Substitutions in a nanobody against an alphaproteobacterial esterase

The target was an esterase from Alphaproteobacteria: MMKNCISQKIIKLGQDVIKDFFLTLRNKLGLAPRPVLNSVPVLIDFTEKQSAYVSQVTLFGYIKTRAGTSWPKLFEDDTYLISLRTARSHFFAACVADLSIFIAARMFTGARLSADQAVRLAVHIAESVLLNHQQDDIDPSAFVDIVHRTRQRAEVMAWEEAATTALAFASSAEAFMKWAPVTDEFKALDEEIMRNSLHLRWIGIRRDIKETLNVEQLLPDLAALAAPSDRSGNSGA

The starting nanobody, numbered sequentially along its chain, was: QLQLVESGGGLVQAGGSMRLSCAASRNIASPPMGWHRQAPGKQRELVAKIINKGTNYADSVKGRFTISRDNTKNTVYLQMNSLKVEDTAVYYCAAYAVLSDDTYWGQGTQVTVSS

Computed backbone of the complex, before any changes:
Amino acid sequence: MMKNCISQKIIKLGQDVIKDFFLTLRNKLGLAPRPVLNSVPVLIDFTEKQSAYVSQVTLFGYIKTRAGTSWPKLFEDDTYLISLRTARSHFFAACVADLSIFIAARMFTGARLSADQAVRLAVHIAESVLLNHQQDDIDPSAFVDIVHRTRQRAEVMAWEEAATTALAFASSAEAFMKWAPVTDEFKALDEEIMRNSLHLRWIGIRRDIKETLNVEQLLPDLAALAAPSDRSGNSGA
Amino acid sequence: QLQLVESGGGLVQAGGSMRLSCAASRNIASPPMGWHRQAPGKQRELVAKIINKGTNYADSVKGRFTISRDNTKNTVYLQMNSLKVEDTAVYYCAAYAVLSDDTYWGQGTQVTVSS
Repeated sequence: MMKNCISQKIIKLGQDVIKDFFLTLRNKLGLAPRPVLNSVPVLIDFTEKQSAYVSQVTLFGYIKTRAGTSWPKLFEDDTYLISLRTARSHFFAACVADLSIFIAARMFTGARLSADQAVRLAVHIAESVLLNHQQDDIDPSAFVDIVHRTRQRAEVMAWEEAATTALAFASSAEAFMKWAPVTDEFKALDEEIMRNSLHLRWIGIRRDIKETLNVEQLLPDLAALAAPSDRSGNSGA
Repeated sequence: QLQLVESGGGLVQAGGSMRLSCAASRNIASPPMGWHRQAPGKQRELVAKIINKGTNYADSVKGRFTISRDNTKNTVYLQMNSLKVEDTAVYYCAAYAVLSDDTYWGQGTQVTVSS
């Protein structure tokens, strides 16, 4: 009874990452149309899916690269798996925050939002995504803290610069460096590789947003979120 | 102009079930929607909220109440099961204009739970 096949967990994780990669590659090769980003619910769904993809693929890819042929043994250790789940949760939340801010920056310039509206839009997207993950991924107290920090970042964001640069994507990079479940010595050696792998993922996602964002079709949704009517909603009875 | 009209309230015995409906005068697919309640002598409190496909509930109703939305009918529902006397309140539908920090309210519907 010495043989415990933890490789089932590793195979499943690897299969999930490969499956997600093929779905993304198929969309880029034009086998299935990329979704048009034309409503706020679609922006929220996009943020959730891309943040889940980026966090999982970047983190898992780094661990496999660093562990080399030993990575199956890491996945035999339940304590390590807990650390990995913790790392993915923090990295995912930081990806959500960064991507929410970037999308709001694109809407700031494209839909001529005020800075206050851009802050509110970023927080709304982030909160909406994180609410879906409140149970197993992010506990309630962490949820409140993440939303609060996202608001603080958004309140001081250089919105025009963020729309066209990587300025929004600092928090995911720092979360990846902090939470990756490897020693500080390995992080110091690998810092450039870790940051570059994430940076390349964000370049691709920013390009996808540039190519699929339909601001004109988003305007009615933004109007509904800003003021449901010109008259007071208090008298809706 | 958005109008919200609640229906489905009334008298129910403890342990019973009731479904509230909130009809909106126009599309509600994008704004967050919610149910609040106000018992006599108490402040209005959040009961349930739906944001896109995510939901949030007050601790006092978790596992008993379910919020849902049918965007094709511009309607939000609150399914209330295992009702308790302390659930007695006027229930209000809400739509949140999150970019301006405003809330649209319906007129309310009374729910009374008898022992």

All structures and binding outcomes described here were computed, and none was measured.

The first mutant combined Ile51→Met, Asn52→Gly, Gly54→Asn and Val98→Leu, and its predicted grip on the target was looser than that of its parent, the starting design. In the binder's CDR2 loop, Gly52 gave up the contact with target Ile44. In CDR3, residues 98 and 99 both lost their backbone hydrogen bonds to target Leu225 as the nanobody shifted. Those losses may have outweighed the new contacts.

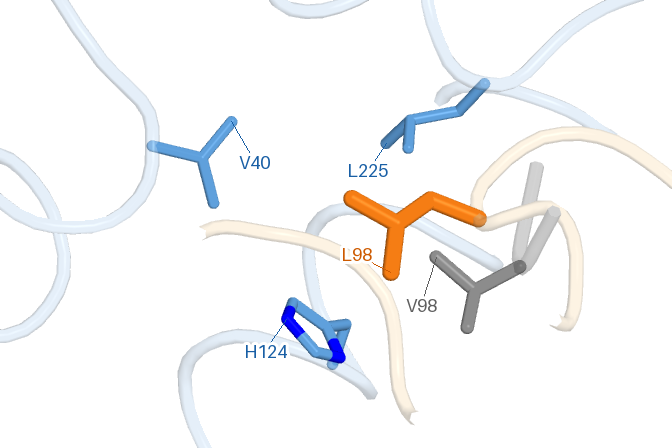
Val98→Leu beside target Val40, His124 and Leu225, with the old side chain gray, the new one orange and target residues blue. In every panel, a dashed line is a polar contact in that particular model; the description keeps to bonds found in a majority of the models.

Arg26→Met with Ser100→Phe was placed far below the parent by the prediction. Binder residue 26, in CDR1, had no stable target contact before or after, and Phe100 lay against target Ala226 as serine had. Binder Leu99 lost touch with target Arg120, but that hardly explained so large a drop.

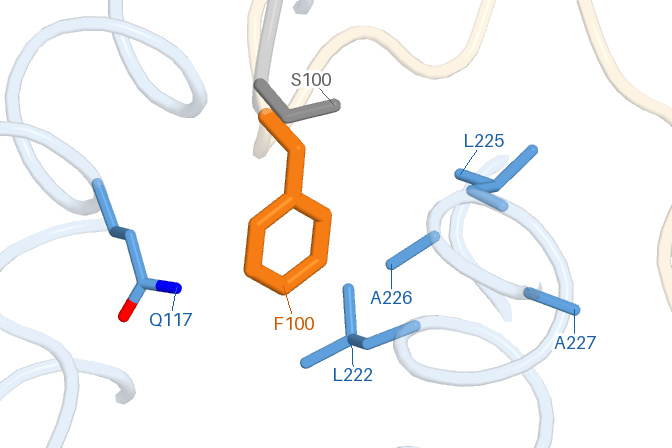
Ser100→Phe beside target Leu225, Ala226 and Ala227.

Given Arg26→Gly and Val98→Asp, predicted binding dropped sharply, and no reliable bound arrangement emerged. Binder Val98 had rested against target His124 and Leu225. Burying a carboxylate there would probably be costly, although the effect of Gly26 could not be separated.

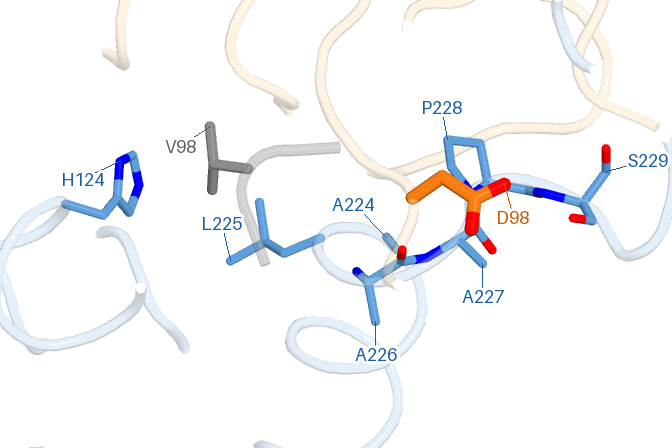
Val98→Asp laid onto the parent's pose, near target His124 and Leu225.

The Ala97→Glu mutant was predicted to bind better, and it became the parent. Alanine had only grazed the target, whereas the longer glutamate packed against target Leu225, suggesting that reach mattered more than charge. The nanobody shifted, bringing its Leu2 and Ala95 against the same leucine and letting its Arg26 hydrogen-bond to the backbone of target Ala224. The gain came despite binder Val98 losing its hold on target Leu225.

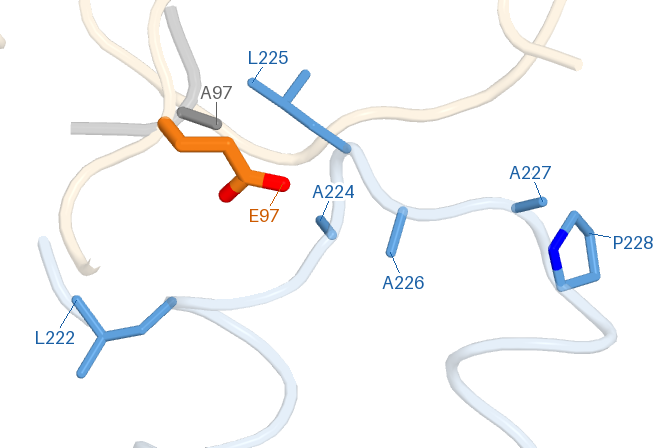
Ala97→Glu beside target Ala224, Leu225 and Ala226.

With Arg26→Lys and Lys53→Leu, modelled engagement faded greatly, leaving no dependable pose. Binder Lys53, salt-bridged to target Asp45 and Glu48 at the start, now hardly reached the target in the parent. Binder Arg26, however, bonded to the backbone of target Ala224, Leu225 and Ala226. Lysine keeps the charge but lacks arginine's broad array of hydrogen-bond donors, a plausible reason for the loss.

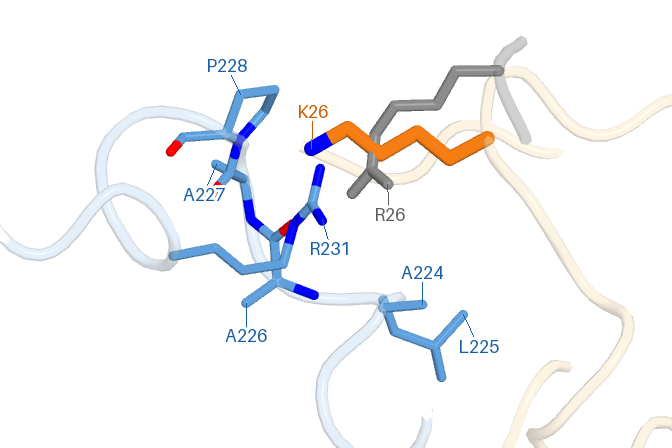
Arg26→Lys laid onto the parent's pose, near target Ala224, Leu225 and Ala226.

With Ile51→Val and Glu97→Ala introduced, predicted affinity fell. Binder Ile51 had spanned target Glu127, Ser128 and Leu131, but the shorter valine reached only Ser128. The pose moved, and binder Leu2 and Arg26 lost the contacts that had arrived with Glu97. Either shortening could have contributed.

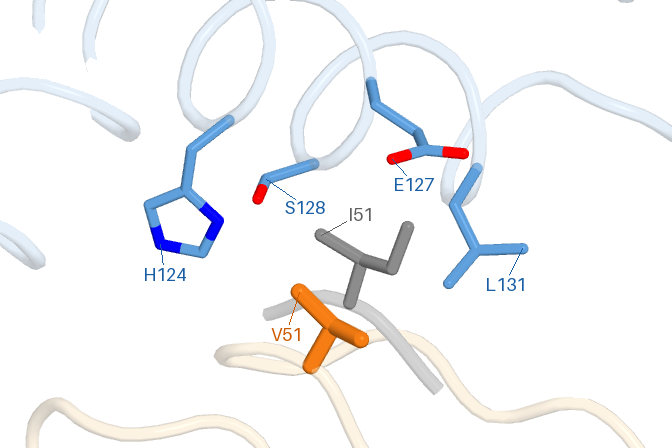
Ile51→Val beside target Glu127, Ser128 and Leu131.

The mutant carrying Asn27→Phe and Gly54→Glu had a far looser predicted grip than the parent and could not be placed with confidence. Both original residues had only brushed the target, so lost contacts offered little explanation. Larger side chains may have crowded the interface or altered the loops.

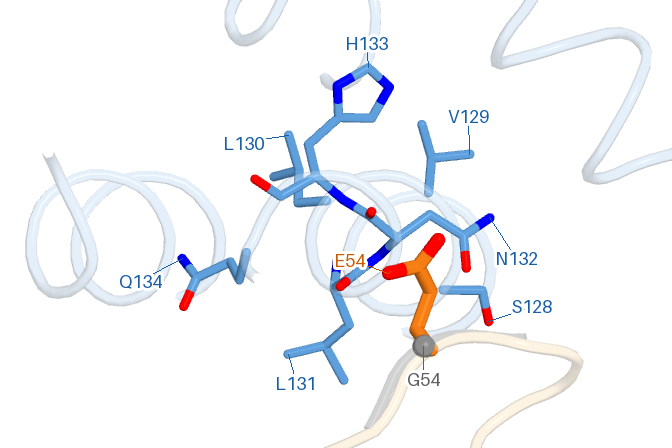
Gly54→Glu laid onto the parent's pose, near target Leu131 and Asn132.

Ile51→Tyr with Leu99→Tyr ranked far below the parent in predicted binding, with no trustworthy pose. Binder Ile51 had lain along the helix bearing target Leu131, and binder Leu99 against target Gln117 and Leu222. One or both sites perhaps lacked room for a rigid aromatic ring.

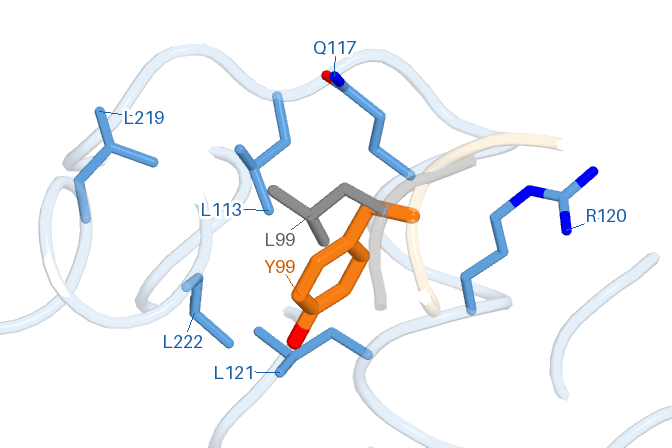
Leu99→Tyr laid onto the parent's pose, near target Gln117, Leu121 and Leu222.

Given Pro31→Lys and Val98→Arg, computed binding dropped steeply, and the pose became uncertain. Binder Pro31 had touched target Leu225, and binder Val98 target His124 and Leu222. Long, positively charged side chains probably suited this largely nonpolar patch poorly, especially with target Arg120 nearby.

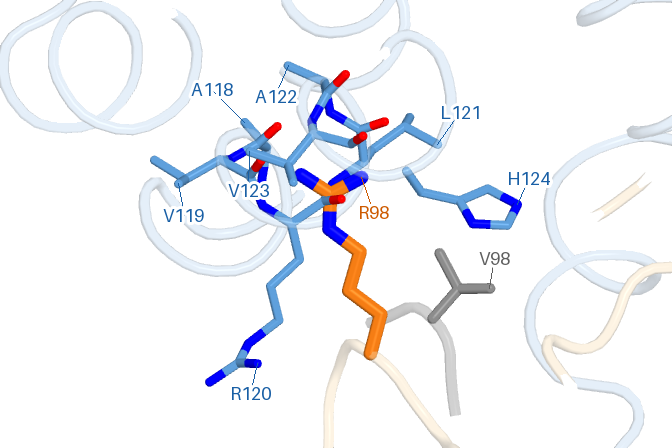
Val98→Arg laid onto the parent's pose, near target Arg120, Leu121 and His124.

The mutant combining Pro31→Asn, Gly54→Asn, Glu97→Leu and Val98→Ile was predicted to bind better, and all four substitutions were carried forward. In a shifted pose, binder Leu97 covered target Leu225, Ala226 and Ala227, a good nonpolar match, while binder Ile98 restored the backbone hydrogen bond to target Leu225. The binder's Asn31 and Asn54 bonded to the target backbone at Ala224 and Leu131, respectively. No single substitution could be given the credit.

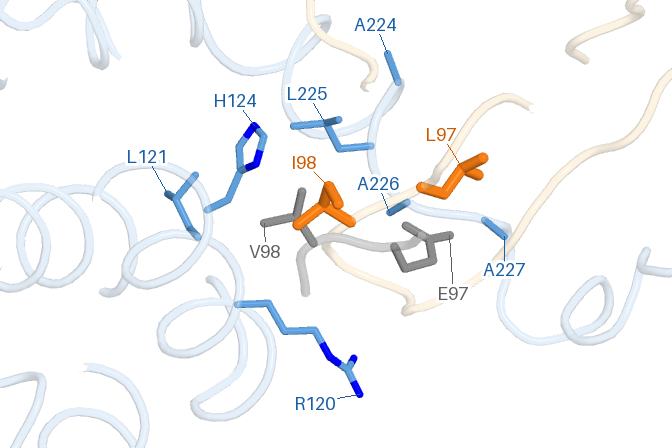
Val98→Ile and Glu97→Leu beside target His124, Leu225, Ala226 and Ala227.

With Leu99→Gln alone, expected engagement faded greatly, and no convincing pose remained. In the parent, Leu99 nestled among target Gln117, Arg120, Leu121, Leu222, Leu225 and Ala226. Glutamine is similar in size but polar, so this leucine-lined site appeared to need a hydrophobic occupant.

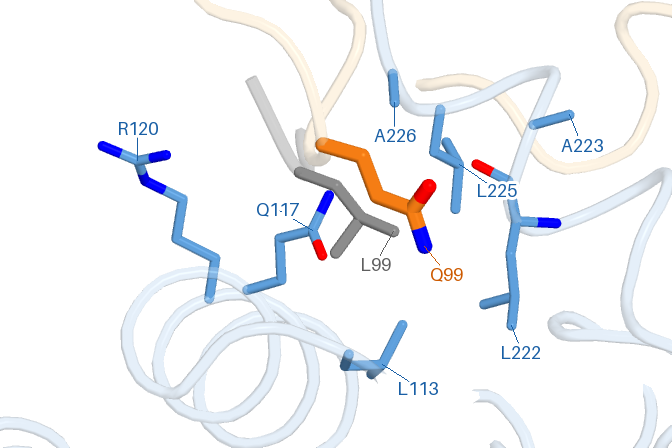
Leu99→Gln laid onto the parent's pose, near target Gln117, Leu222 and Leu225.

With Ile51→Glu and Leu97→Glu introduced, predicted affinity fell. Binder Glu51 traded packing on target Leu131 for a hydrogen bond to target His124, but sat near the like charge of target Glu127. Binder Glu97 kept only target Leu225, and the pose shifted. Glutamate had earlier beaten alanine at position 97, so it may have been a middling choice there, or the cost may have lain mainly at 51.

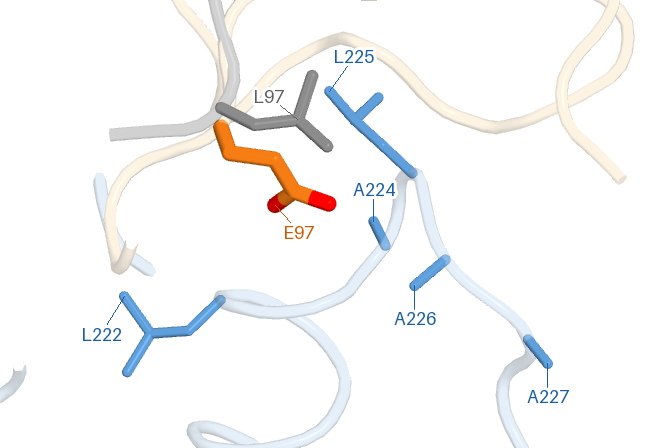
Leu97→Glu beside target Leu225, Ala226 and Ala227.

The mutant with Ser30→Lys, Asn54→Gln, Leu97→Met and Leu99→Phe had a much looser predicted grip and no reliable placement. All four replaced residues had contacted the target, including binder Ser30 through a hydrogen bond to target Asp221. Phenylalanine may have fitted the Leu99 site badly despite being hydrophobic, but the cause was not isolated.

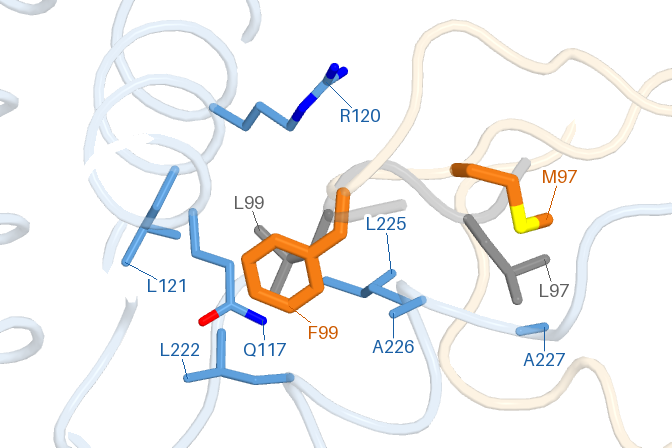
Leu99→Phe and Leu97→Met beside target Leu121, Leu222, Leu225 and Ala226.

Tyr96→Arg with Asp102→Ser was placed above the parent by the prediction, and both were kept. Binder residue 96 only grazed target Leu225 before and after, and Ser102 made no lasting contact, so any benefit was probably indirect. Binder Ser100 gained a hydrogen bond to target Asp230, perhaps helped by the loop's reduced negative charge, and binder Asp101 settled against target Arg120. The gain came despite binder Arg26 nearing the like-charged target Arg231.

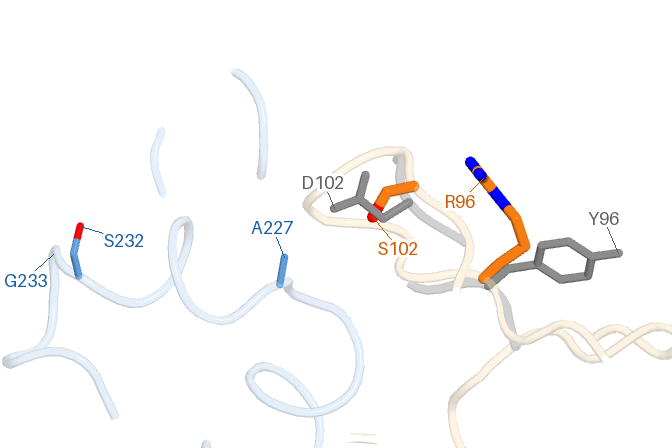
Asp102→Ser and Tyr96→Arg with target Ala227, Ser232 and Gly233.

That mutant was the best overall, with a confidently modelled interface and far better predicted binding than the start: QLQLVESGGGLVQAGGSMRLSCAASRNIASNPMGWHRQAPGKQRELVAKIINKNTNYADSVKGRFTISRDNTKNTVYLQMNSLKVEDTAVYYCAARLILSDSTYWGQGTQVTVSS

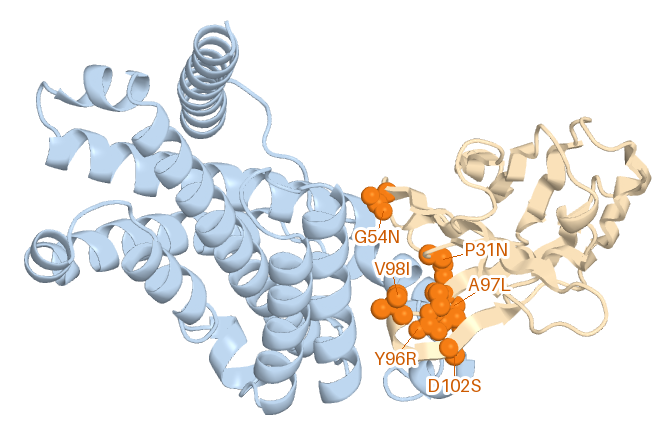
The final complex, with the target pale blue, the binder pale orange and side chains that differ from the start as orange spheres.

The predictions favored a binder whose CDR3 laid aliphatic side chains around target Leu225: Leu97, Ile98 and Leu99, the last two also pairing with its backbone. Single substitutions gave the clearest evidence, supporting leucine at 99 and more reach than alanine at 97. Around this core, the favored binder offered hydrogen bonds from Arg26, Asn31 and Asn54 to the target backbone, and from Ser30 and Ser100 to target Asp221 and Asp230. Its Pro32, Ile51 and Asn52 added packing on target His124, Leu131 and Ile44, respectively.

The predictions disfavored polar glutamine at binder position 99. On the weaker evidence of combined substitutions, they also argued against aromatic rings at 99 or 100, either charge at 98, and replacing Arg26 or Ile51.